The surface this binder covers is a mostly helical patch on a SCAN box domain-containing protein from the spider Araneus ventricosus. Valines, isoleucines and a cysteine give the patch a nonpolar middle, bordered by the accessible backbone of a short loop and by a few charged side chains.

Target sequence: MLHLIQKYYPKVGDISLYLTLVERQAKRAKVPEELWVSYLVCLLPNNMVQLIAREPDELIKDYEQIKLILLKRYKFSAKMFRQMFIKHLKNADGTWNDFVYELRIYFQEWIKGLEVANYEQLCDLIITDQMKRRVPTEVKEHFIDE

Starting minibinder, 78 residues: SFEELLREARPHVRIIYRVAKRAGLSVDEAIEQFVPILVRPFAERYGLEDPAEIGRLGKRLKERFVEVDRELARRYDQ

This is the structural model for those sequences.
């Protein structure tokens, strides 16, 4: 049964987070992988479908290739995920579990986007980020990066 | 308009069915699997709230799948 009620909104934000949801639902519904592109295209806006349509037919049949194309064009930058993490507010209609889940995703995508590989690098990122927040904007790049 | 919405859905249907056909689905099987899924995002995105209009959208999308199937058959491969 493919009655998965999922749609892509611009407000949902990042395409990579949406694709994670789609993949989980396809697995739960036991959708064969050879149909995942069809399933996904049902849920995408026209501009993304038009991008996919430009690709050779061999790429269209391969979900992982389609995913890479969409991520390359539409994935939010690490900087955008940082802002989403910092500014995210709980939806009054949502649970605290939903809020924490969303925060975790934004943080993880920020960290992955900067290719943080270990605890020391994460510590450096967080400390540097805190320093940048305390430096006036007009001098931030020269003081922190040098 | 309703016709504009159907025009925007053409690339969706074409890709959906071409992939489904390669996976071994008949046109009827593809319609059964994908039209219900496809109808809802389109109806919501374009503000269609009337169940009768949503039903008409579903019927027109089914017709588009059949049209694509006929186009593929004319170009061989089946």
């Amino acid at each position: 049964m493919l009655h998965l009620i999922q749609k892509y909104y611009p407000k949902v934000g990042d395409i990579s987070l949406y694709l994670t949801l789609v993949e989980r639902q396809a697995k739960r519904a036991k959708v064969p992988e050879e149909l995942w592109v069809s399933y996904l295209v049902c849920l995408l806006p026209n501009n993304m479908v038009q991008l996919i349509a430009r690709e050779p037919d061999e790429l269209i049949k391969d979900y992982e290739q389609i995913k890479l194309i969409l991520l390359k064009r539409y994935k939010f930058s690490a900087k955008m995920f940082r802002q989403m993490f910092i500014k995210h507010l709980k939806n009054a209609d949502g649970t605290w579990n939903d809020f924490v889940y969303e925060l975790r995703i934004y943080f993880q995508e920020w960290i992955k986007g900067l290719e943080v590989a270990n605890y020391e690098q994460l510590c450096d990122l967080i400390i540097t980020d805190q320093m940048k927040r305390r430096v006036p904007t007009e001098v931030k790049e020269h003081f922190i990066d040098e | 308009s309703f016709e504009e919405l159907l025009r925007e859905a053409r690339p969706h249907v074409r890709i959906i069915y071409r992939v489904a056909k390669r996976a071994g689905l008949s046109v009827d099987e593809a319609i059964e699997q994908f039209v219900p899924i496809l109808v809802r995002p389109f109806a919501e995105r374009y503000g269609l709230e009337d169940p009768a209009e949503i039903g008409r959208l579903g019927k027109r999308l089914k017709e588009r799948f059949v049209e694509v199937d006929r186009e593929l058959a004319r170009r061989y491969d089946q």

All structures and effects on binding here were computed rather than measured, and are at best reasonable guesses.

In the starting model, the binder's first helix laid Ile15, Ile16 and Val19 on the nonpolar patch, flanked by His12 at one end and Arg18 and Arg22 at the other. Its second helix gathered Phe34, Ile37 and Leu38 around target Cys42. Each variant was made from the best design so far, called the template, and judged against it.

Put simply, L25F was predicted to leave the binder sticking about as tightly as before. Binder Leu25, in the loop after the first helix, rested against target Leu35, and phenylalanine did the same. The larger ring found no additional partner, and the template kept its leucine.

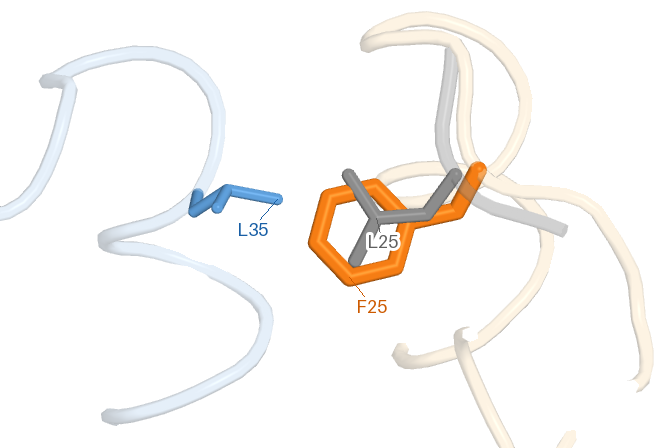
L25F beside target Leu35, with the old side chain in gray, the new one in orange and the target in blue. Only one of the repeated predictions is pictured each time, with dashes for its possible hydrogen bonds; some don't hold up in repeat predictions, and the text doesn't count them.

According to the prediction, I15V/I16K made the binder far worse at holding the target. In the first helix, Ile15 had touched target Val41, Val49, Ile52, Ala53 and Ile60, while Ile16 lay against target Ser38, Val41 and Cys42. The variant could not be placed reliably and was dropped. Shortening one nonpolar side chain and charging its neighbor could each be costly, but their effects could not be separated.

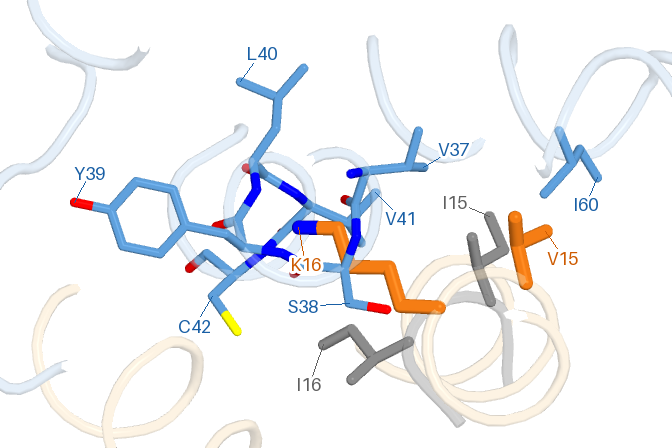
I15V/I16K laid onto the template's pose, near target residues including Ser38, Val41, Cys42 and Ile60.

Against the template, the H12L variant lost heavily on predicted affinity. His12, in the binder's first helix, had hydrogen-bonded to the backbone of target Leu44 and touched target Val41, Asn46 and Val49. Leucine still reached the valines, but gave up Asn46 and could not form the bond. Although contacts elsewhere also shifted, this suggested that nonpolar packing alone was insufficient beside the target's loop.

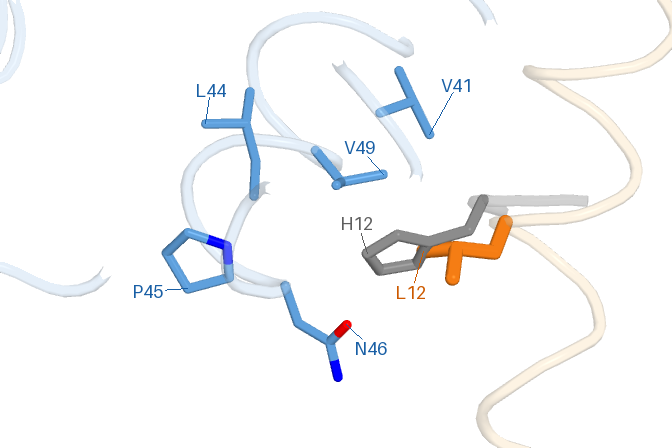
H12L with target Val41, Leu44, Pro45, Asn46 and Val49.

L38G was worth a look, because it severely impaired modelled binding. Leu38, in the binder's second helix, had leaned on target Cys42, which glycine hardly reached. Removing the side chain probably left a gap, and the flexibility of glycine may also have weakened the helix. Leucine stayed.

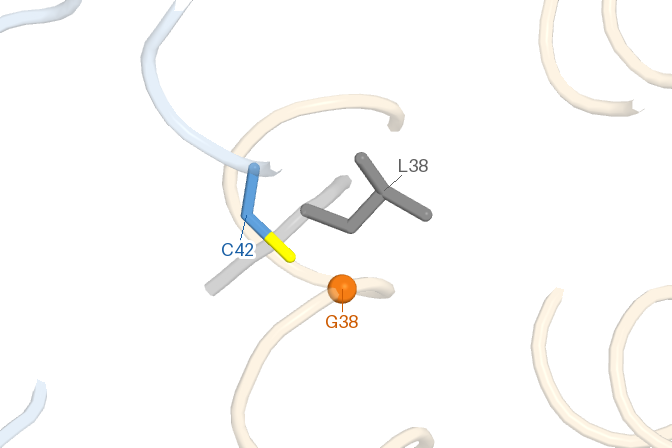
L38G next to target Cys42.

In short, R22E was expected to make the binder stick far less tightly. Arg22, late in the binder's first helix, had lain against target Asp57 and hydrogen-bonded to its backbone. With glutamate, no dependable bound arrangement emerged. Repulsion between the new carboxylate and that aspartate was a plausible cause, and the mutation was not kept.

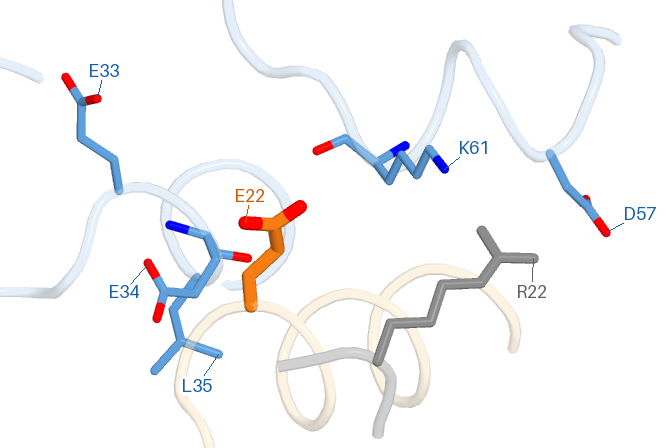
R22E laid onto the template's pose, near target residues including Glu34, Asp57 and Lys61.

By the prediction, I15N left the binder much worse at holding the target. This time the first-helix isoleucine facing target Val41, Val49, Ile52, Ala53 and Ile60 was changed alone, and the binder's placement became uncertain. An asparagine amide needs hydrogen-bond partners when it leaves water, and these nonpolar side chains presumably could not compensate for burying it.

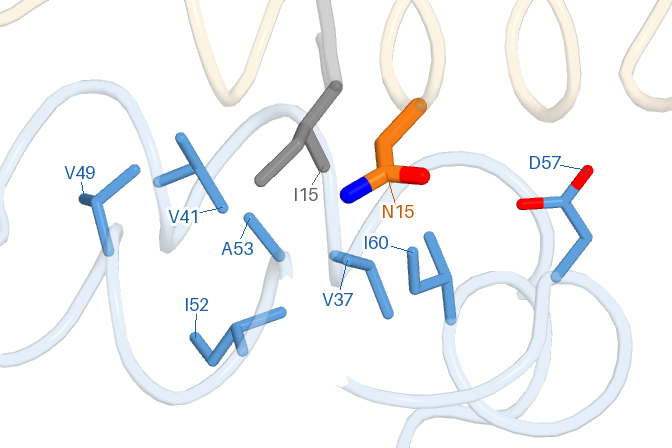
I15N laid onto the template's pose, among target residues including Val41, Val49, Ile52, Ala53 and Ile60.

Compared with the template, the R22K variant roughly tied on computed affinity. Lysine lost the bond to the backbone of target Asp57 but lay along target Asp57, Glu58 and Lys61. Binder Arg18 gained contacts, while binder His12 and Ile16 shed some. Set beside the glutamate result, this suggested that charge at position 22 mattered more than the particular hydrogen bond. The starting design remained the template.

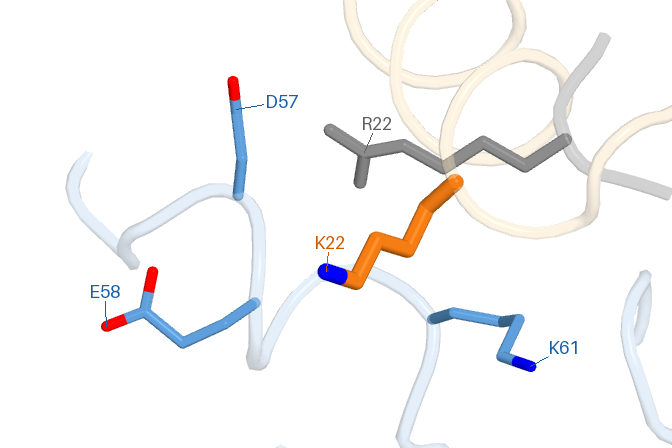
R22K with target Asp57, Glu58 and Lys61.

H12R deserved a look, because it improved predicted binding. Like histidine, arginine at this first-helix position touched target Val41 and Val49 and hydrogen-bonded to the backbone of target Leu44. It no longer rested on target Asn46, but added a bond to the backbone of target Val41. A long side chain tipped with hydrogen-bond donors can both pack and reach backbone carbonyls, which would also explain why leucine fared poorly. Binder Arg22 now sat near the similarly charged target Lys61, without cancelling the gain. This variant became the template.

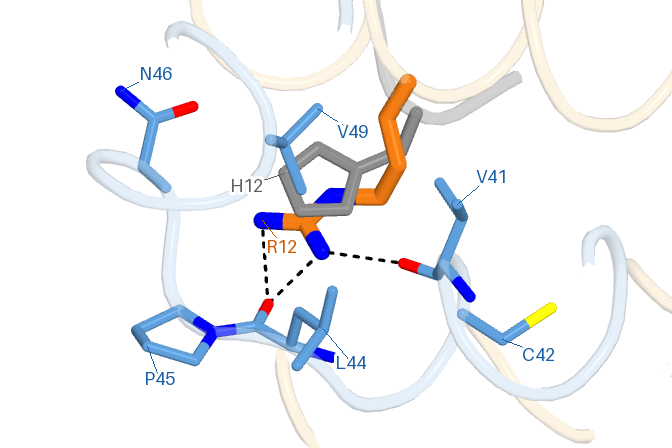
H12R among target residues including Val41, Leu44, Asn46 and Val49.

Put simply, D77G left the modelled binder sticking much as before. Position 77 lay in the binder's third helix, where neither aspartate nor glycine made lasting contact with the target. There was apparently little at stake for the interface, and the template was unchanged.

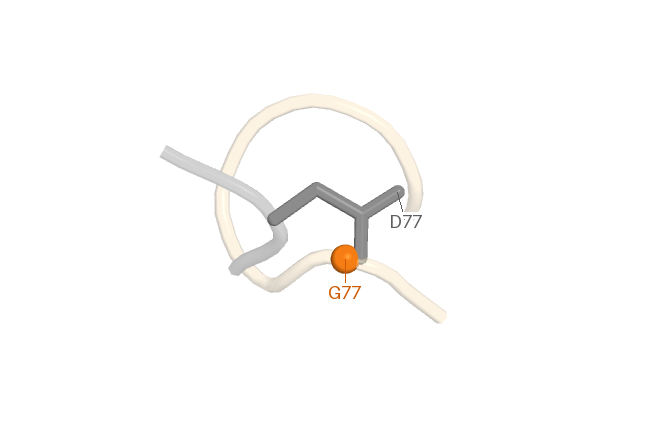
D77G with the old binder laid onto the new pose and no target residue close enough to draw.

According to the prediction, Q33W made the binder neither clearly better nor worse at holding the target. Gln33, in the binder's second helix, had hydrogen-bonded to target Tyr39, whereas tryptophan lay against target Leu2, Pro32 and Leu35. Contacts along the first helix also rearranged. The new packing seemed only to offset what was lost, so glutamine stayed.

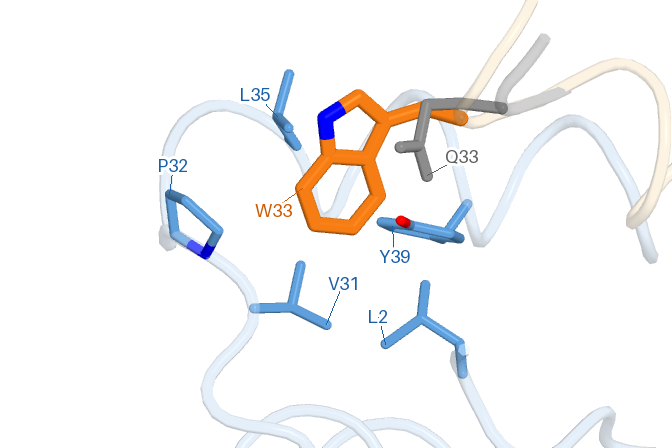
Q33W with target Leu2, Val31, Pro32, Leu35 and Tyr39.

Against the template, the I15K/P41A variant lost by a wide margin on predicted affinity. Lysine at binder position 15 kept target Val41 and Ile60 and formed a salt bridge with target Asp57, but let go of target Ile52 and Ala53. In the binder's second helix, Pro41 had only grazed target Cys42, and alanine grazed that residue and target Gln6. Given the asparagine result, a charge in the nonpolar site was the likelier cause, salt bridge notwithstanding, though neither mutation was tested alone.

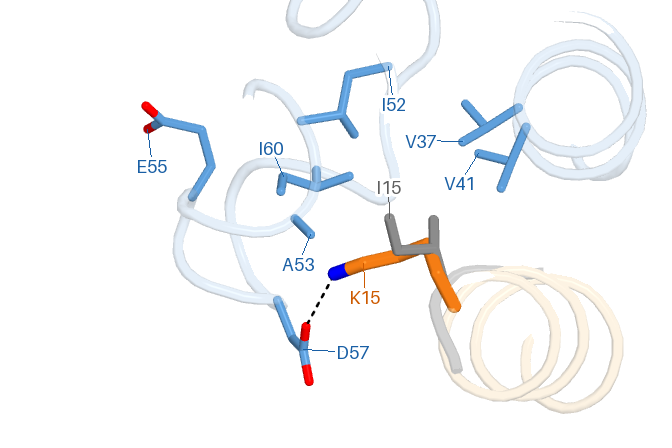
I15K among target residues including Val41, Ile52, Ala53, Asp57 and Ile60.

I16E merited attention, because it sharply impaired computed binding. Ile16, in the binder's first helix, had covered target Ser38, Val41 and Cys42, with a backbone hydrogen bond to the serine. The glutamate variant had no trustworthy placement from which to read contacts. Stripping water from a carboxylate against this largely nonpolar surface was probably too expensive.

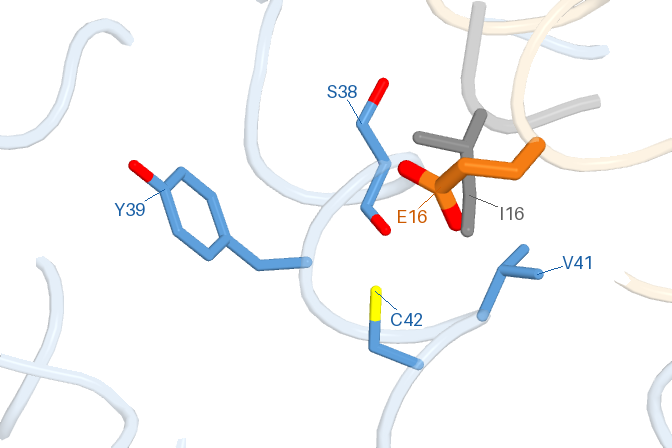
I16E with target Ser38, Tyr39, Val41 and Cys42.

In plain terms, F34W was predicted to make the binder stick less tightly. Phe34, in the binder's second helix, had spanned target Ser38, Tyr39 and Cys42, but tryptophan retained only the serine. Binder Ile16 also lost its bond to target Ser38 and its contact with target Cys42. The bulkier ring apparently fitted poorly and disturbed its neighbor, so phenylalanine remained.

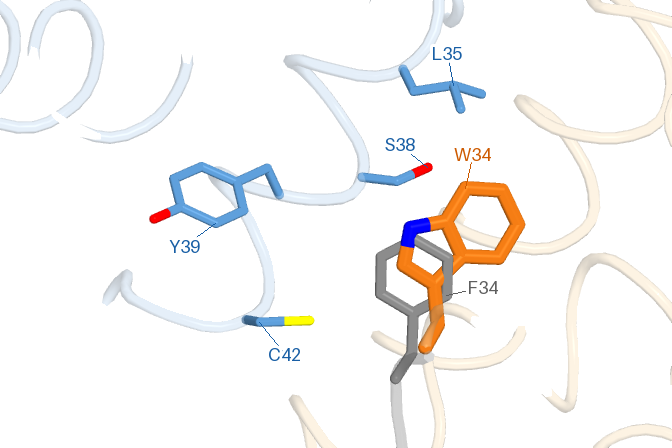
F34W with target Leu35, Ser38, Tyr39 and Cys42.

As modelled, E44T made the binder no better or worse at holding the target. In the template, Glu44 of the binder's second helix merely brushed target Tyr9, and threonine had no consistent partner. So marginal a contact seemed dispensable, but the mutation offered no gain to carry forward.

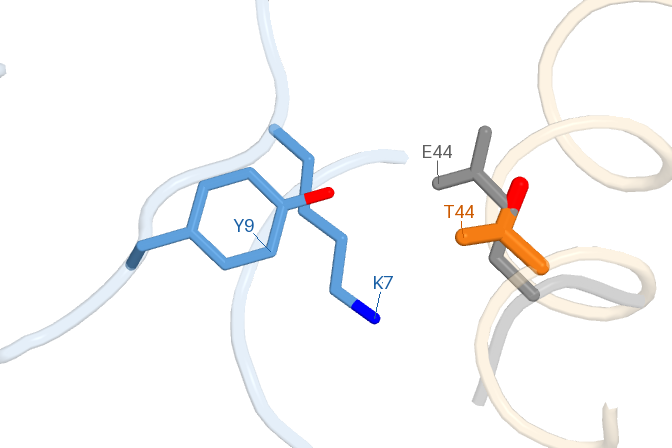
E44T near target Lys7 and Tyr9.

Set against the template, the E8K/F34S variant lost on expected affinity. In the binder's first helix, lysine scarcely reached target Asn46, where Glu8 had rested. In the second, serine gave up the hold of Phe34 on target Ser38, Tyr39 and Cys42, and binder Ile16 lost the same contacts as with tryptophan. The missing ring was a reasonable explanation, although a contribution from position 8 could not be excluded.

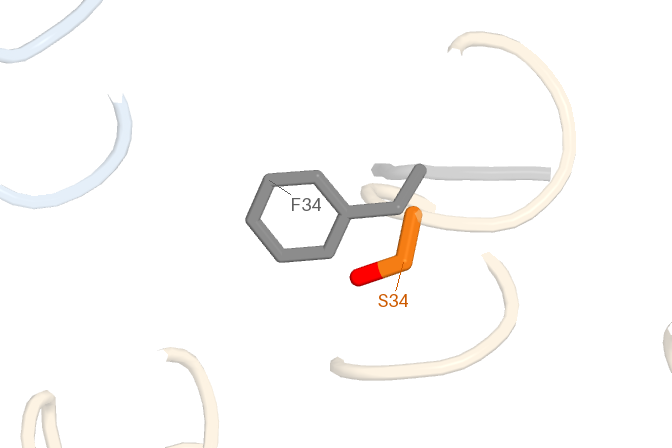
F34S with the old binder laid onto the new pose and no target residue near enough to show.

P11V/P41V was worth examining, because it improved modelled binding. In the binder's first helix, Pro11 had skimmed target Val49 and Ala53, and valine added a faint touch on target Gln50. In the second, valine at position 41 brushed target Leu43 as well as Cys42. Binder Arg45 gained a hydrogen bond to the backbone of target Leu44. The valines' light contacts explained little. Proline lacks the backbone NH used in helical hydrogen bonding, so replacing it may have let the helices settle better. Neither mutation could be credited alone, and both entered the template.

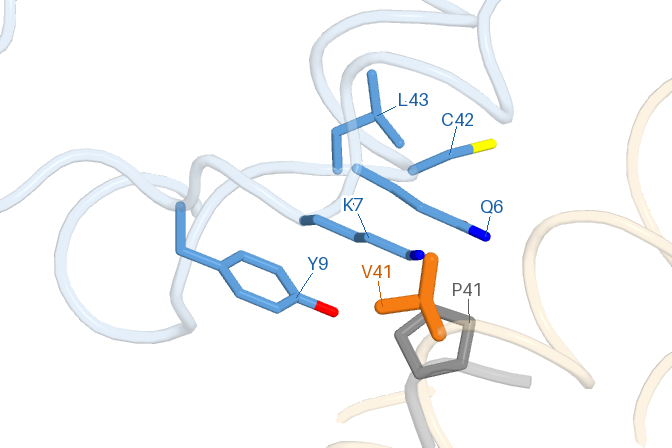
P41V with target Gln6, Lys7, Tyr9, Cys42 and Leu43.

Put simply, V11G was predicted to make the binder stick less tightly. Glycine lost the light contacts that binder Val11 had made with target Val49, Gln50 and Ala53. Binder Ile16 also stopped packing against target Ser38, and new contacts from binder Arg12 and Val41 did not make up the difference. Glycine, like proline, is a poor helix former, so a less stable first helix may have contributed. Valine was retained.

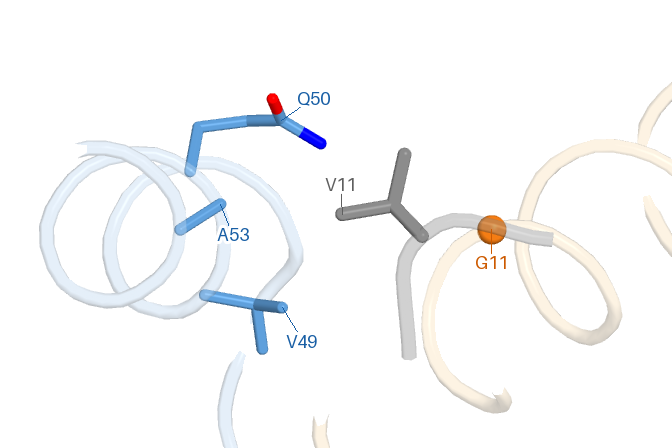
V11G with target Val49, Gln50 and Ala53.

The best design overall carried P11V/H12R/P41V. It was predicted to bind far better than the starting design, and its interface was modelled with confidence.

Final sequence: SFEELLREARVRVRIIYRVAKRAGLSVDEAIEQFVPILVRVFAERYGLEDPAEIGRLGKRLKERFVEVDRELARRYDQ

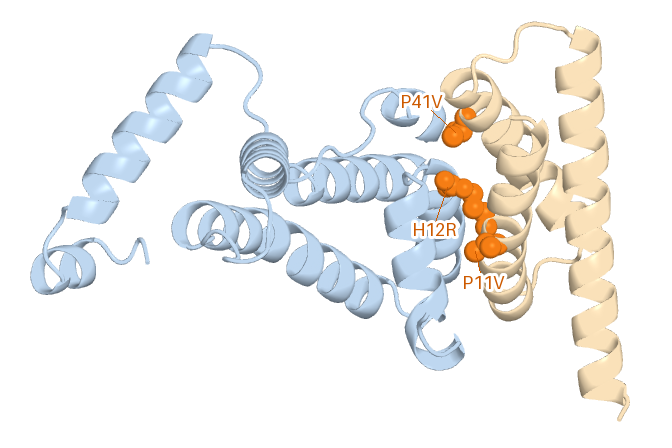
The final complex, with the target in pale blue, the binder in pale orange and the side chains changed by P11V/H12R/P41V as orange spheres.

Against this target, the predictions favored a nonpolar core on the binder's first helix, with Ile15 facing target Val41, Ile52 and Ala53, and Ile16 facing target Ser38, Val41 and Cys42. On the second helix, they preferred Phe34 to a larger ring and Leu38 to glycine, both beside target Cys42. Binder Val19 and Ile37 extended this packing, and binder Arg18 paired with target Asp57, though none of these was varied.

Around that core, the predictions favored a long hydrogen-bond donor, arginine, at binder position 12 to reach the backbone of target Val41 and Leu44, and arginine or lysine at binder position 22 near target Asp57. They also preferred valines to prolines at binder positions 11 and 41, taken together. Larger aromatics at binder positions 25 and 33 brought no clear benefit. What they disfavored in the binder was polarity or charge at 15 and 16, leucine at 12, an acid at 22, glycine at 11 or 38, and enlarging or, probably, removing the ring at 34.